# Reshaping a nanobody against a YolD-like protein

Our target was a YolD-like family protein from Paenibacillus, possibly a single domain of it. The site was a largely helical surface mixing hydrophobic and charged side chains.

Target sequence: MVSQIEKSKLDRPSLNETKYEEIIRTMGVAIFNELLVEVSIWSDYGLQKMIGKIPKVSPVTKQIQVENDKEYAWIGIEDIMDIILQ

Starting nanobody: QVQLQESGGGLVQAGGSLRLTCALSERLSSNVILGWFRQPPGKEREFVASLDLGTDRTHYTDSVKGRFTISRDNAENTLYLQMNSLKTEDTAVYYCAALPLFPYEGVINNNYWGQGTQVTVSS

The predicted pose of the binder on its target:
Amino acid sequence: MVSQIEKSKLDRPSLNETKYEEIIRTMGVAIFNELLVEVSIWSDYGLQKMIGKIPKVSPVTKQIQVENDKEYAWIGIEDIMDIILQ
Amino acid sequence: QVQLQESGGGLVQAGGSLRLTCALSERLSSNVILGWFRQPPGKEREFVASLDLGTDRTHYTDSVKGRFTISRDNAENTLYLQMNSLKTEDTAVYYCAALPLFPYEGVINNNYWGQGTQVTVSS
């Protein structure tokens, strides 16, 4: 007997082109100027927020590293829904 | 691949002025952040100033505000750093840098760097 358990994922919010361009530019500014940001990150369980700097990027995998005093995470640029300079 | 070449460094007395020039090997789109970094003796490279080509907004590290001005010449494909009221603490190798952005592809590159130009400020 095969039992399937489907786990409902929350639908990814849609970003218009203007917002997407704004996120990429703010990200670039934060990287270049070494500024602290709050990043809103899409996940299967909803939106997560992380505060940190962006010391590294990986253009090949389209990821950035966000880092603070406690932890770091590699985040797909496609999963970033907002970025706010602190 | 864009290449960056700095010039205009040298020896200057405290209180003096220098203008650094960064020649770019190709015309850049508005989706680029340009800027200057510096590496003081025995220290890590640090941010100095930036110019977002898409918005024309500038940013400066606190220690240079009011003394340094970043600008560019569209016709000559050149970035400048005007440095006034120089202090001995401004002694460093100055690097020109570019960060290309690709908003439509969701890509941010790593910085492209020049080879650096030495600025020495004597008291």

Residues are numbered sequentially along each chain, not by an antibody scheme. Every structure and binding effect here was computed rather than observed.

At the start, the binder's framework and all three CDR loops surrounded target Phe32. CDR1 and CDR2 made polar contacts with target Arg25, while CDR3 lay along target Ile24, Met27, Gly28 and Ile31. A script chose the binder edits, building each mutant on the running best, initially this nanobody.

## Mutant 1

We began with p.Leu99Phe + p.Glu105Gln in CDR3. Leu99 had rested against target Gly28 and Phe32, while Glu105 had no steady contact.

Predicted engagement of the target waned sharply, and no reliable binding arrangement emerged. A rigid ring may have fitted poorly where leucine lay close to the helix, though the edits were not separated.

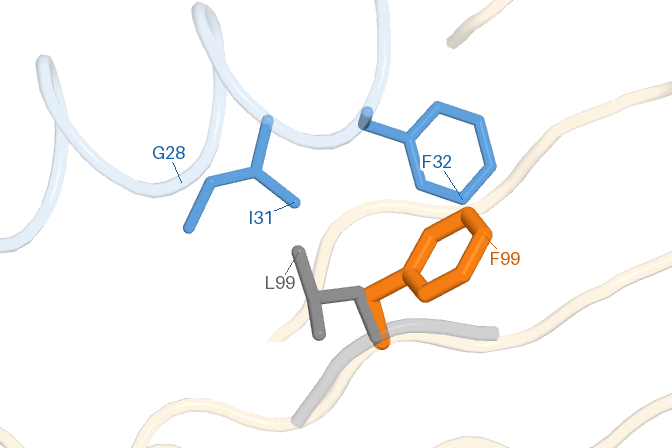
Here p.Leu99Phe is laid onto the earlier pose by target Gly28, Ile31 and Phe32, with the old side chain gray, the new one orange and target residues blue. Each close-up shows one of several predicted models, with close polar atoms joined by dashes; only those that persist from model to model count as bonds in the text.

## Mutant 2

Next came p.Ala97Trp + p.Tyr104Gln + p.Glu105Asn. Of these CDR3 residues, only Ala97 had touched the target steadily, at Phe32.

In this model, the edits appeared to leave the binder far worse at binding. It could not be placed with confidence, perhaps because tryptophan took up room that target Phe32 needed.

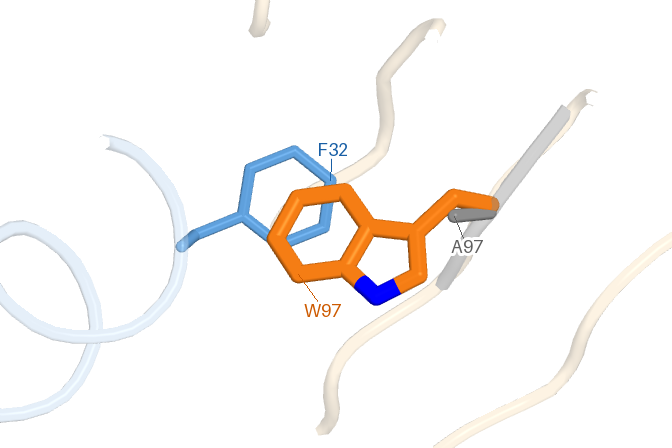
The edit p.Ala97Trp is overlaid on the earlier pose beside target Phe32.

## Mutant 3

In p.Asn31Ile + p.Leu101Val, CDR1 Asn31 had hydrogen-bonded to target Arg25, and CDR3 Leu101 had leaned on target Arg25 and Gly28.

The pair was predicted to disfavor binding strongly, and no dependable pose appeared. Isoleucine's side chain cannot hydrogen-bond and valine has less reach than leucine, so either could have loosened the hold on that arginine.

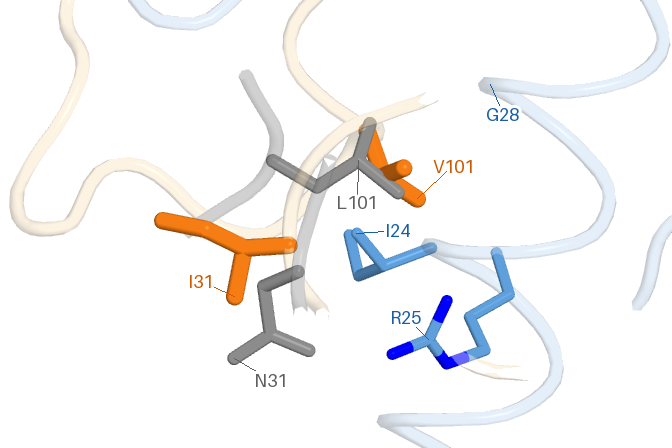
The edits p.Leu101Val + p.Asn31Ile are overlaid on the earlier pose near target Ile24, Arg25 and Gly28.

## Mutant 4

With p.Tyr104Arg + p.Ile108Pro, we stayed in CDR3. Tyr104 had no steady partner, while Ile108 had met target Ile24, Met27 and Ile31.

Predicted engagement persisted essentially unchanged, and the starting design remained the running best. Arg104 found no partner either. Pro108 touched target Ile24, Met27 and Gly28, and nearby loop residues reached target Val57 and Pro59, suggesting a roughly even trade of contacts.

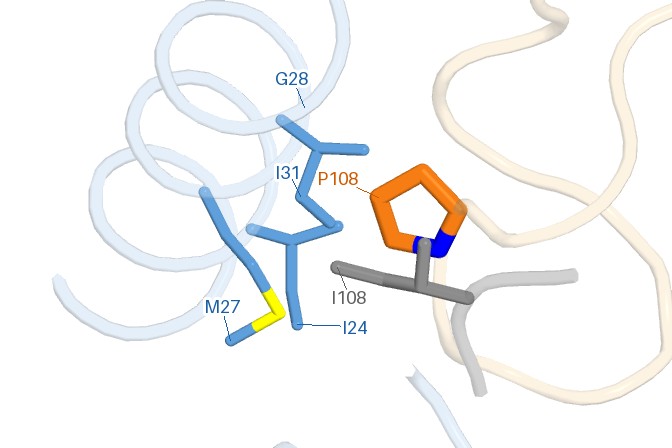
The edit p.Ile108Pro is shown with target Ile24, Met27, Gly28 and Ile31.

## Mutant 5

Then came p.Val107Pro + p.Asn109Phe, also in CDR3. Val107 had lain against target Lys62, and Asn109 had only grazed target Pro59.

In the model, this left the binder better at binding, and it became the running best. Pro107 met target Ile24, while Phe109 settled among target Ile24, Met27, Gly28, Ile31, Val57 and Ile77. Binder Ile108 left target Met27 and Ile31 for Pro59. Burying an aromatic ring in that hydrophobic patch plausibly helped, although proline may have contributed by stiffening the loop.

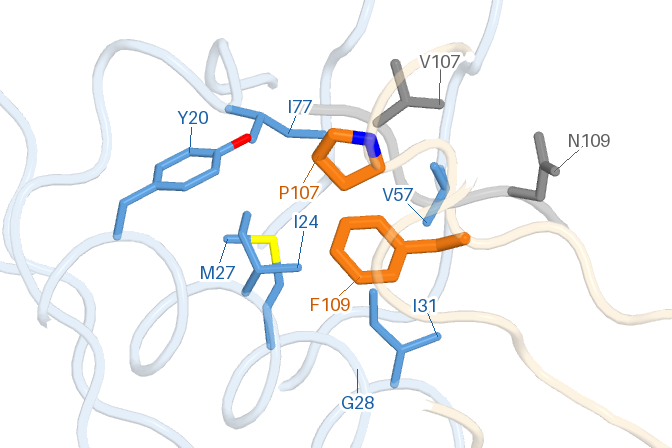
The edits p.Asn109Phe + p.Val107Pro are shown with target residues including Ile24, Met27, Ile31, Val57 and Ile77.

## Mutant 6

The pair p.Asn31Tyr + p.Asp52Gln altered two partners of target Arg25: Asn31 had supplied a hydrogen bond, and Asp52, in CDR2, a salt bridge.

These edits were predicted to disfavor binding heavily, leaving the pose uncertain. Disturbing both polar contacts at once may have been too much, or tyrosine may have been too bulky.

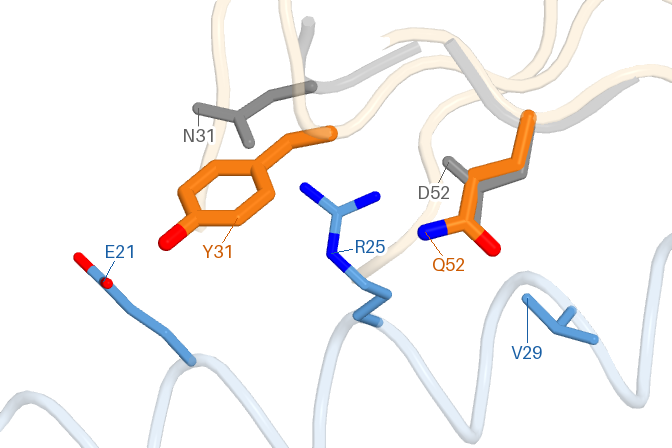
The edits p.Asp52Gln + p.Asn31Tyr are overlaid on the earlier pose near target Glu21, Arg25 and Val29.

## Mutant 7

In p.Leu101Gln + p.Phe102Arg, Leu101 had pressed against target Arg25, and its CDR3 neighbor Phe102 against target Glu21 and Ile24.

Computed engagement fell steeply, with no trustworthy complex. Even charged side chains have greasy stems, and these polar replacements probably covered that surface less well.

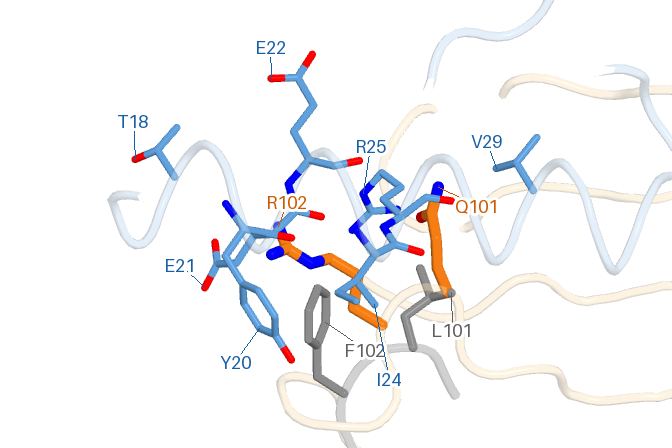
The edits p.Phe102Arg + p.Leu101Gln are overlaid on the earlier pose near target Glu21, Ile24 and Arg25.

## Mutant 8

Next was p.Asn31Gly + p.Phe102Tyr + p.Phe109Tyr. Asn31 had bonded to target Arg25, Phe102 had covered target Glu21 and Ile24, and Phe109 had filled the hydrophobic patch.

The model made this binder far worse at binding and could not position it reliably. Glycine removed a hydrogen-bonding side chain, and a tyrosine hydroxyl can be costly to bury, but the blame could not be divided.

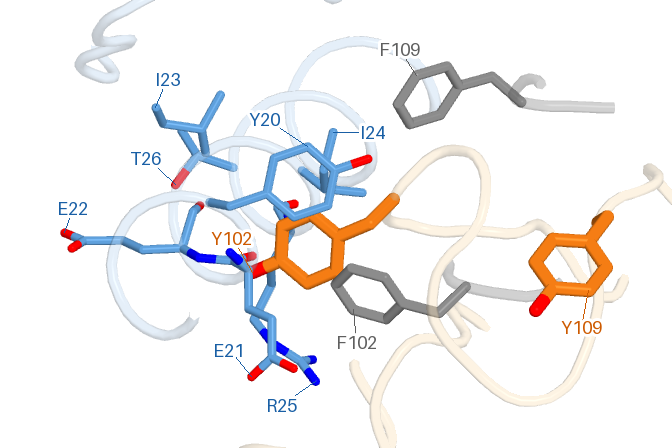
The edits p.Phe109Tyr + p.Phe102Tyr are overlaid on the earlier pose near target residues including Tyr20, Glu21, Ile24 and Arg25.

## Mutant 9

In p.Ile33Tyr + p.Leu99Val + p.Phe102Tyr, CDR1 Ile33 had touched target Gly28, Val29 and Phe32. Leu99 had shared target Gly28 and Phe32, and Phe102 had met target Glu21 and Ile24.

The combination was predicted to disfavor binding strongly, and no convincing pose resulted. Enlarging one side chain and shortening another may have spoiled the close fit over target Gly28.

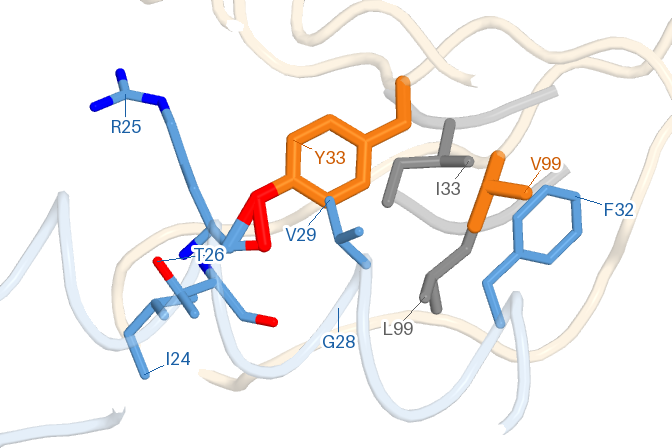
The edits p.Ile33Tyr + p.Leu99Val are shown with target residues including Gly28, Val29 and Phe32.

## Mutant 10

For p.Gly35Asp + p.Asp52Glu, CDR1 Gly35 had only brushed target Phe32, while Asp52 had formed the salt bridge to target Arg25.

Predicted engagement waned, and the pose shifted. Glu52 touched target Arg25 and Val29 without a salt bridge. Asp35 met target Phe32, which lost binder Phe47 and Ser50, while CDR3 gained contacts at target Tyr20 and Ile24. A charge beside the Phe32 ring may have unsettled its pocket.

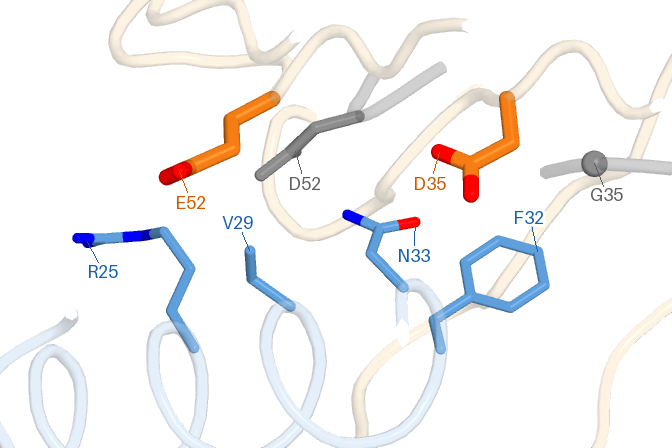
The edits p.Asp52Glu + p.Gly35Asp are shown with target Arg25, Val29, Phe32 and Asn33.

## Mutant 11

We then had p.Gly54Tyr + p.Ile108Pro + p.Asn111Met. CDR2 Gly54 had skimmed target Arg25, Ile108 had touched target Pro59, and CDR3 Asn111 had adjoined target Phe32.

The binder appeared better at binding in this model, and became the running best. Tyr54 lay against target Arg25, Pro108 reached target Pro59, Lys62 and Ile77, and Met111 kept the Phe32 contact. Binder Pro103 took over target Glu21 and Ile24 from Phe102. Tyrosine can stack on arginine and methionine suits an aromatic neighbor, but no edit's share was isolated.

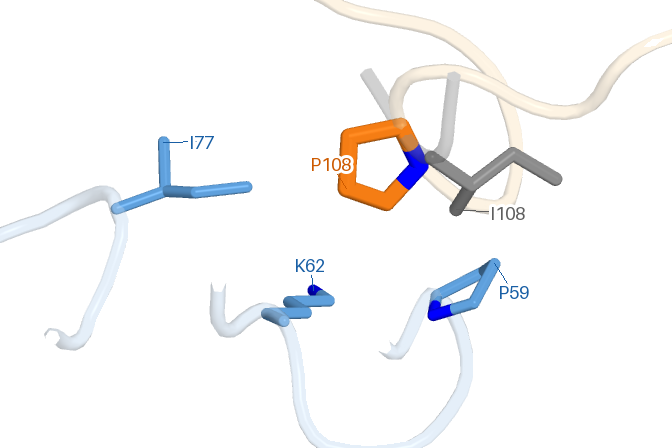
The edit p.Ile108Pro is shown with target Pro59, Lys62 and Ile77.

## Mutant 12

In p.Ile33Leu + p.Ser50Leu + p.Ala97Lys, all three original residues had bordered target Phe32. Ile33 had also touched target Val29, and CDR2 Ser50 had hydrogen-bonded to target Asn33.

These edits were predicted to disfavor binding greatly. Every replacement still touched target Phe32, but target Asn33 lost both the serine's hydrogen bond and its contact with binder His59. Those losses, or a lysine charge in hydrophobic surroundings, could explain the drop.

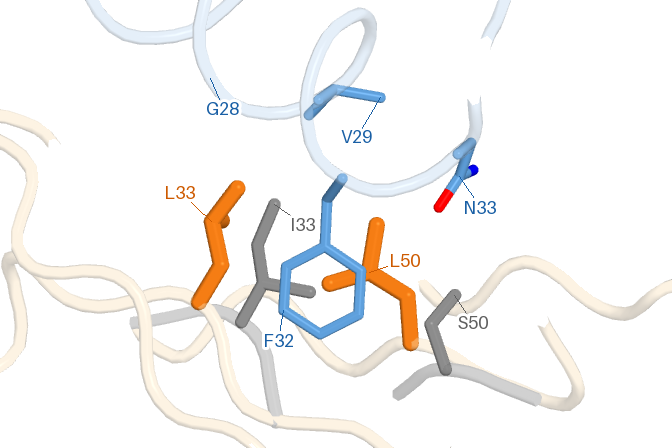
The edits p.Ile33Leu + p.Ser50Leu are shown with target Gly28, Val29, Phe32 and Asn33.

## Mutant 13

Next came p.Asn31Ser + p.Leu34Asp + p.Phe109Trp. Asn31 had bonded to target Arg25, CDR1 Leu34 had scarcely reached target Phe32, and Phe109 had occupied the hydrophobic patch.

Modelled engagement dropped sharply. Ser31 made no steady contact, and Asp34 remained marginal. Trp109 kept target Val57 and Ile77 but left the helix for target Ser58, Pro59, Lys62 and Gln63, as though too large for the patch. Aspartate might also have disturbed the nanobody's own packing.

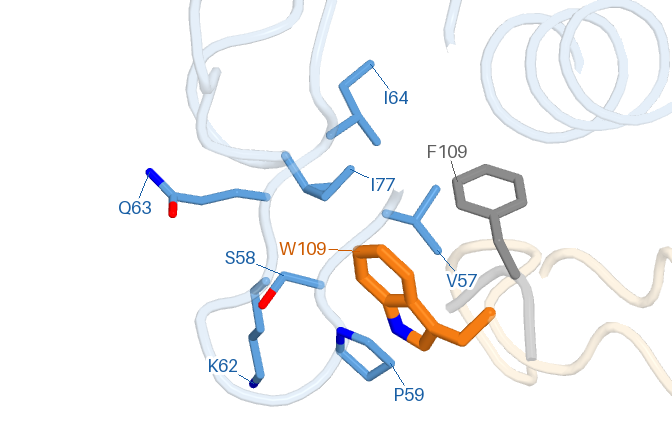
The edit p.Phe109Trp is shown with target residues including Val57, Pro59, Lys62 and Ile77.

## Mutant 14

In p.Asp52Asn + p.Tyr104Arg, Asp52 had held its salt bridge to target Arg25. Tyr104 by now had rested on target Tyr20 and Glu21, hydrogen-bonding to the latter.

In this model, the pair left the binder better at binding, making it the running best. Asn52 merely grazed target Val29, and Arg104 had no steady partner. Binder Phe102 reclaimed target Glu21 and Ile24 from Pro103, and binder Ile33 regained target Gly28. With two polar links gone, the contacts did not readily explain the gain.

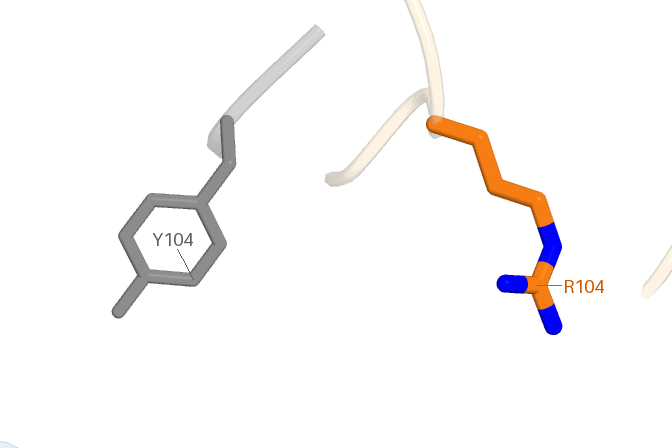
The edit p.Tyr104Arg is shown with the old binder laid onto the new pose and no target residue close enough to draw.

## Mutant 15

For p.Leu101Ile + p.Pro103Leu, Leu101 had leaned on target Arg25, while Pro103 no longer had a steady contact.

The edits had a roughly neutral predicted influence on binding, and the running best stood. Ile101 kept target Arg25. Leu103 touched target Glu21 and Ile24 and made a backbone hydrogen bond to target Tyr20, while binder Arg104 formed a salt bridge with target Glu17. Binder Phe102 lost its contacts, which probably offset these gains.

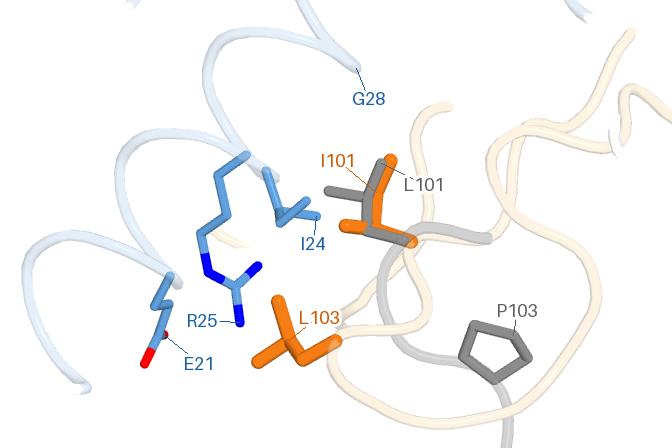
The edits p.Leu101Ile + p.Pro103Leu are shown with target Glu21, Ile24, Arg25 and Gly28.

## Mutant 16

In p.Ala97Ile + p.Leu99Trp, both original residues had flanked target Phe32, with Leu99 also touching target Gly28 and Ile31.

Predicted engagement waned severely, and the binder found no assured placement. Both replacements added bulk, probably crowding a space that alanine and leucine already filled.

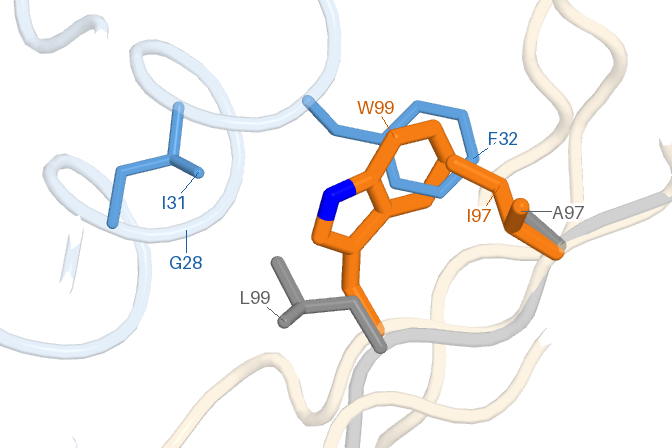
The edits p.Leu99Trp + p.Ala97Ile are overlaid on the earlier pose by target Gly28, Ile31 and Phe32.

## Mutant 17

With p.Phe102Val + p.Phe109Lys, two rings were exchanged. Phe102 had covered target Glu21, Ile24 and Arg25, and Phe109 had contacted target Ile24, Met27, Gly28, Ile31 and Ile77.

The modelled binder was much worse at binding, with no credible pose. Valine offered less surface, and lysine would have brought charge into the hydrophobic patch, so either could have been responsible.

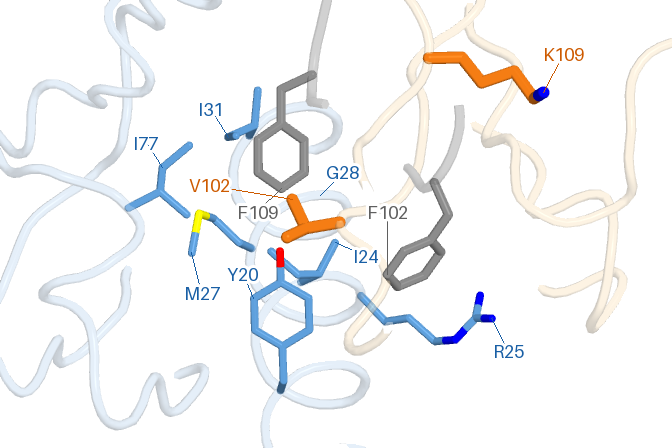
The edits p.Phe109Lys + p.Phe102Val are overlaid on the earlier pose near target residues including Ile24, Met27, Ile31 and Ile77.

## Mutant 18

In p.His59Met + p.Phe109Leu, CDR2 His59 had rested against target Asn33, and Phe109 had sat in the hydrophobic patch.

The pair was predicted to disfavor binding strongly, and the pose moved. Met59 had no steady contact, and Leu109 only brushed target Pro59. Hydrophobicity alone may not have sufficed at position 109, though losing the histidine could also have mattered.

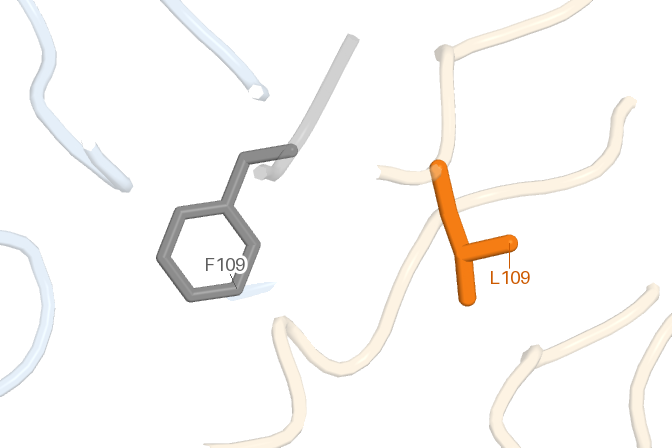
The edit p.Phe109Leu is shown with the old binder laid onto the new pose and no target residue near enough to draw.

## The overall best and what the target wants

The overall best was mutant 14, carrying p.Asp52Asn + p.Gly54Tyr + p.Tyr104Arg + p.Val107Pro + p.Ile108Pro + p.Asn109Phe + p.Asn111Met. It was predicted to bind far better than the start, with a confidently modelled interface.

Final sequence: QVQLQESGGGLVQAGGSLRLTCALSERLSSNVILGWFRQPPGKEREFVASLNLYTDRTHYTDSVKGRFTISRDNAENTLYLQMNSLKTEDTAVYYCAALPLFPREGPPFNMYWGQGTQVTVSS

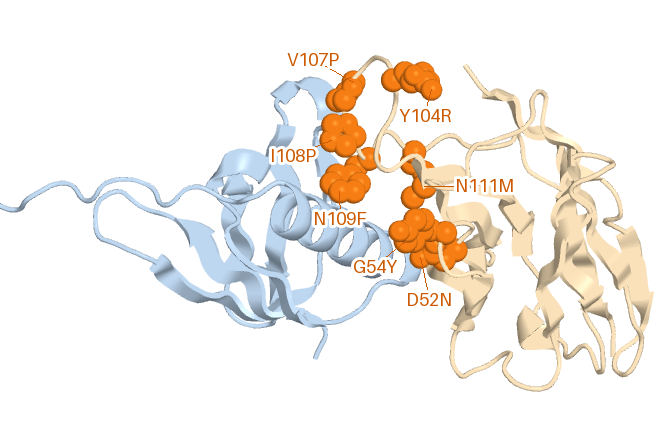
The final complex shows the target in pale blue and the binder in pale orange, with side chains that differ from the start as orange spheres.

Because edits always came in groups, these preferences were inferred. Around target Phe32, the predictions favored a snug, uncharged enclosure of binder Ile33, Phe37, Phe47, Ser50, Ala97, Leu99 and Met111, with Ser50 and His59 also meeting target Asn33. Over target Ile24, Met27, Gly28, Ile31 and Ile77, they favored phenylalanine at binder position 109, preceded by prolines. Mutants with tyrosine, tryptophan, lysine or leucine there all fared far worse.

At target Arg25, the predictions favored a hydrogen bond from binder Asn31 and cover from Tyr54, leucine or isoleucine at 101, and Phe102, which also reached target Glu21 and Ile24. The salt bridge from binder position 52 appeared dispensable. What they argued against was replacing binder Asn31 or Phe102, adding bulk at 97 or 99, and placing charge beside target Phe32 or in the hydrophobic patch.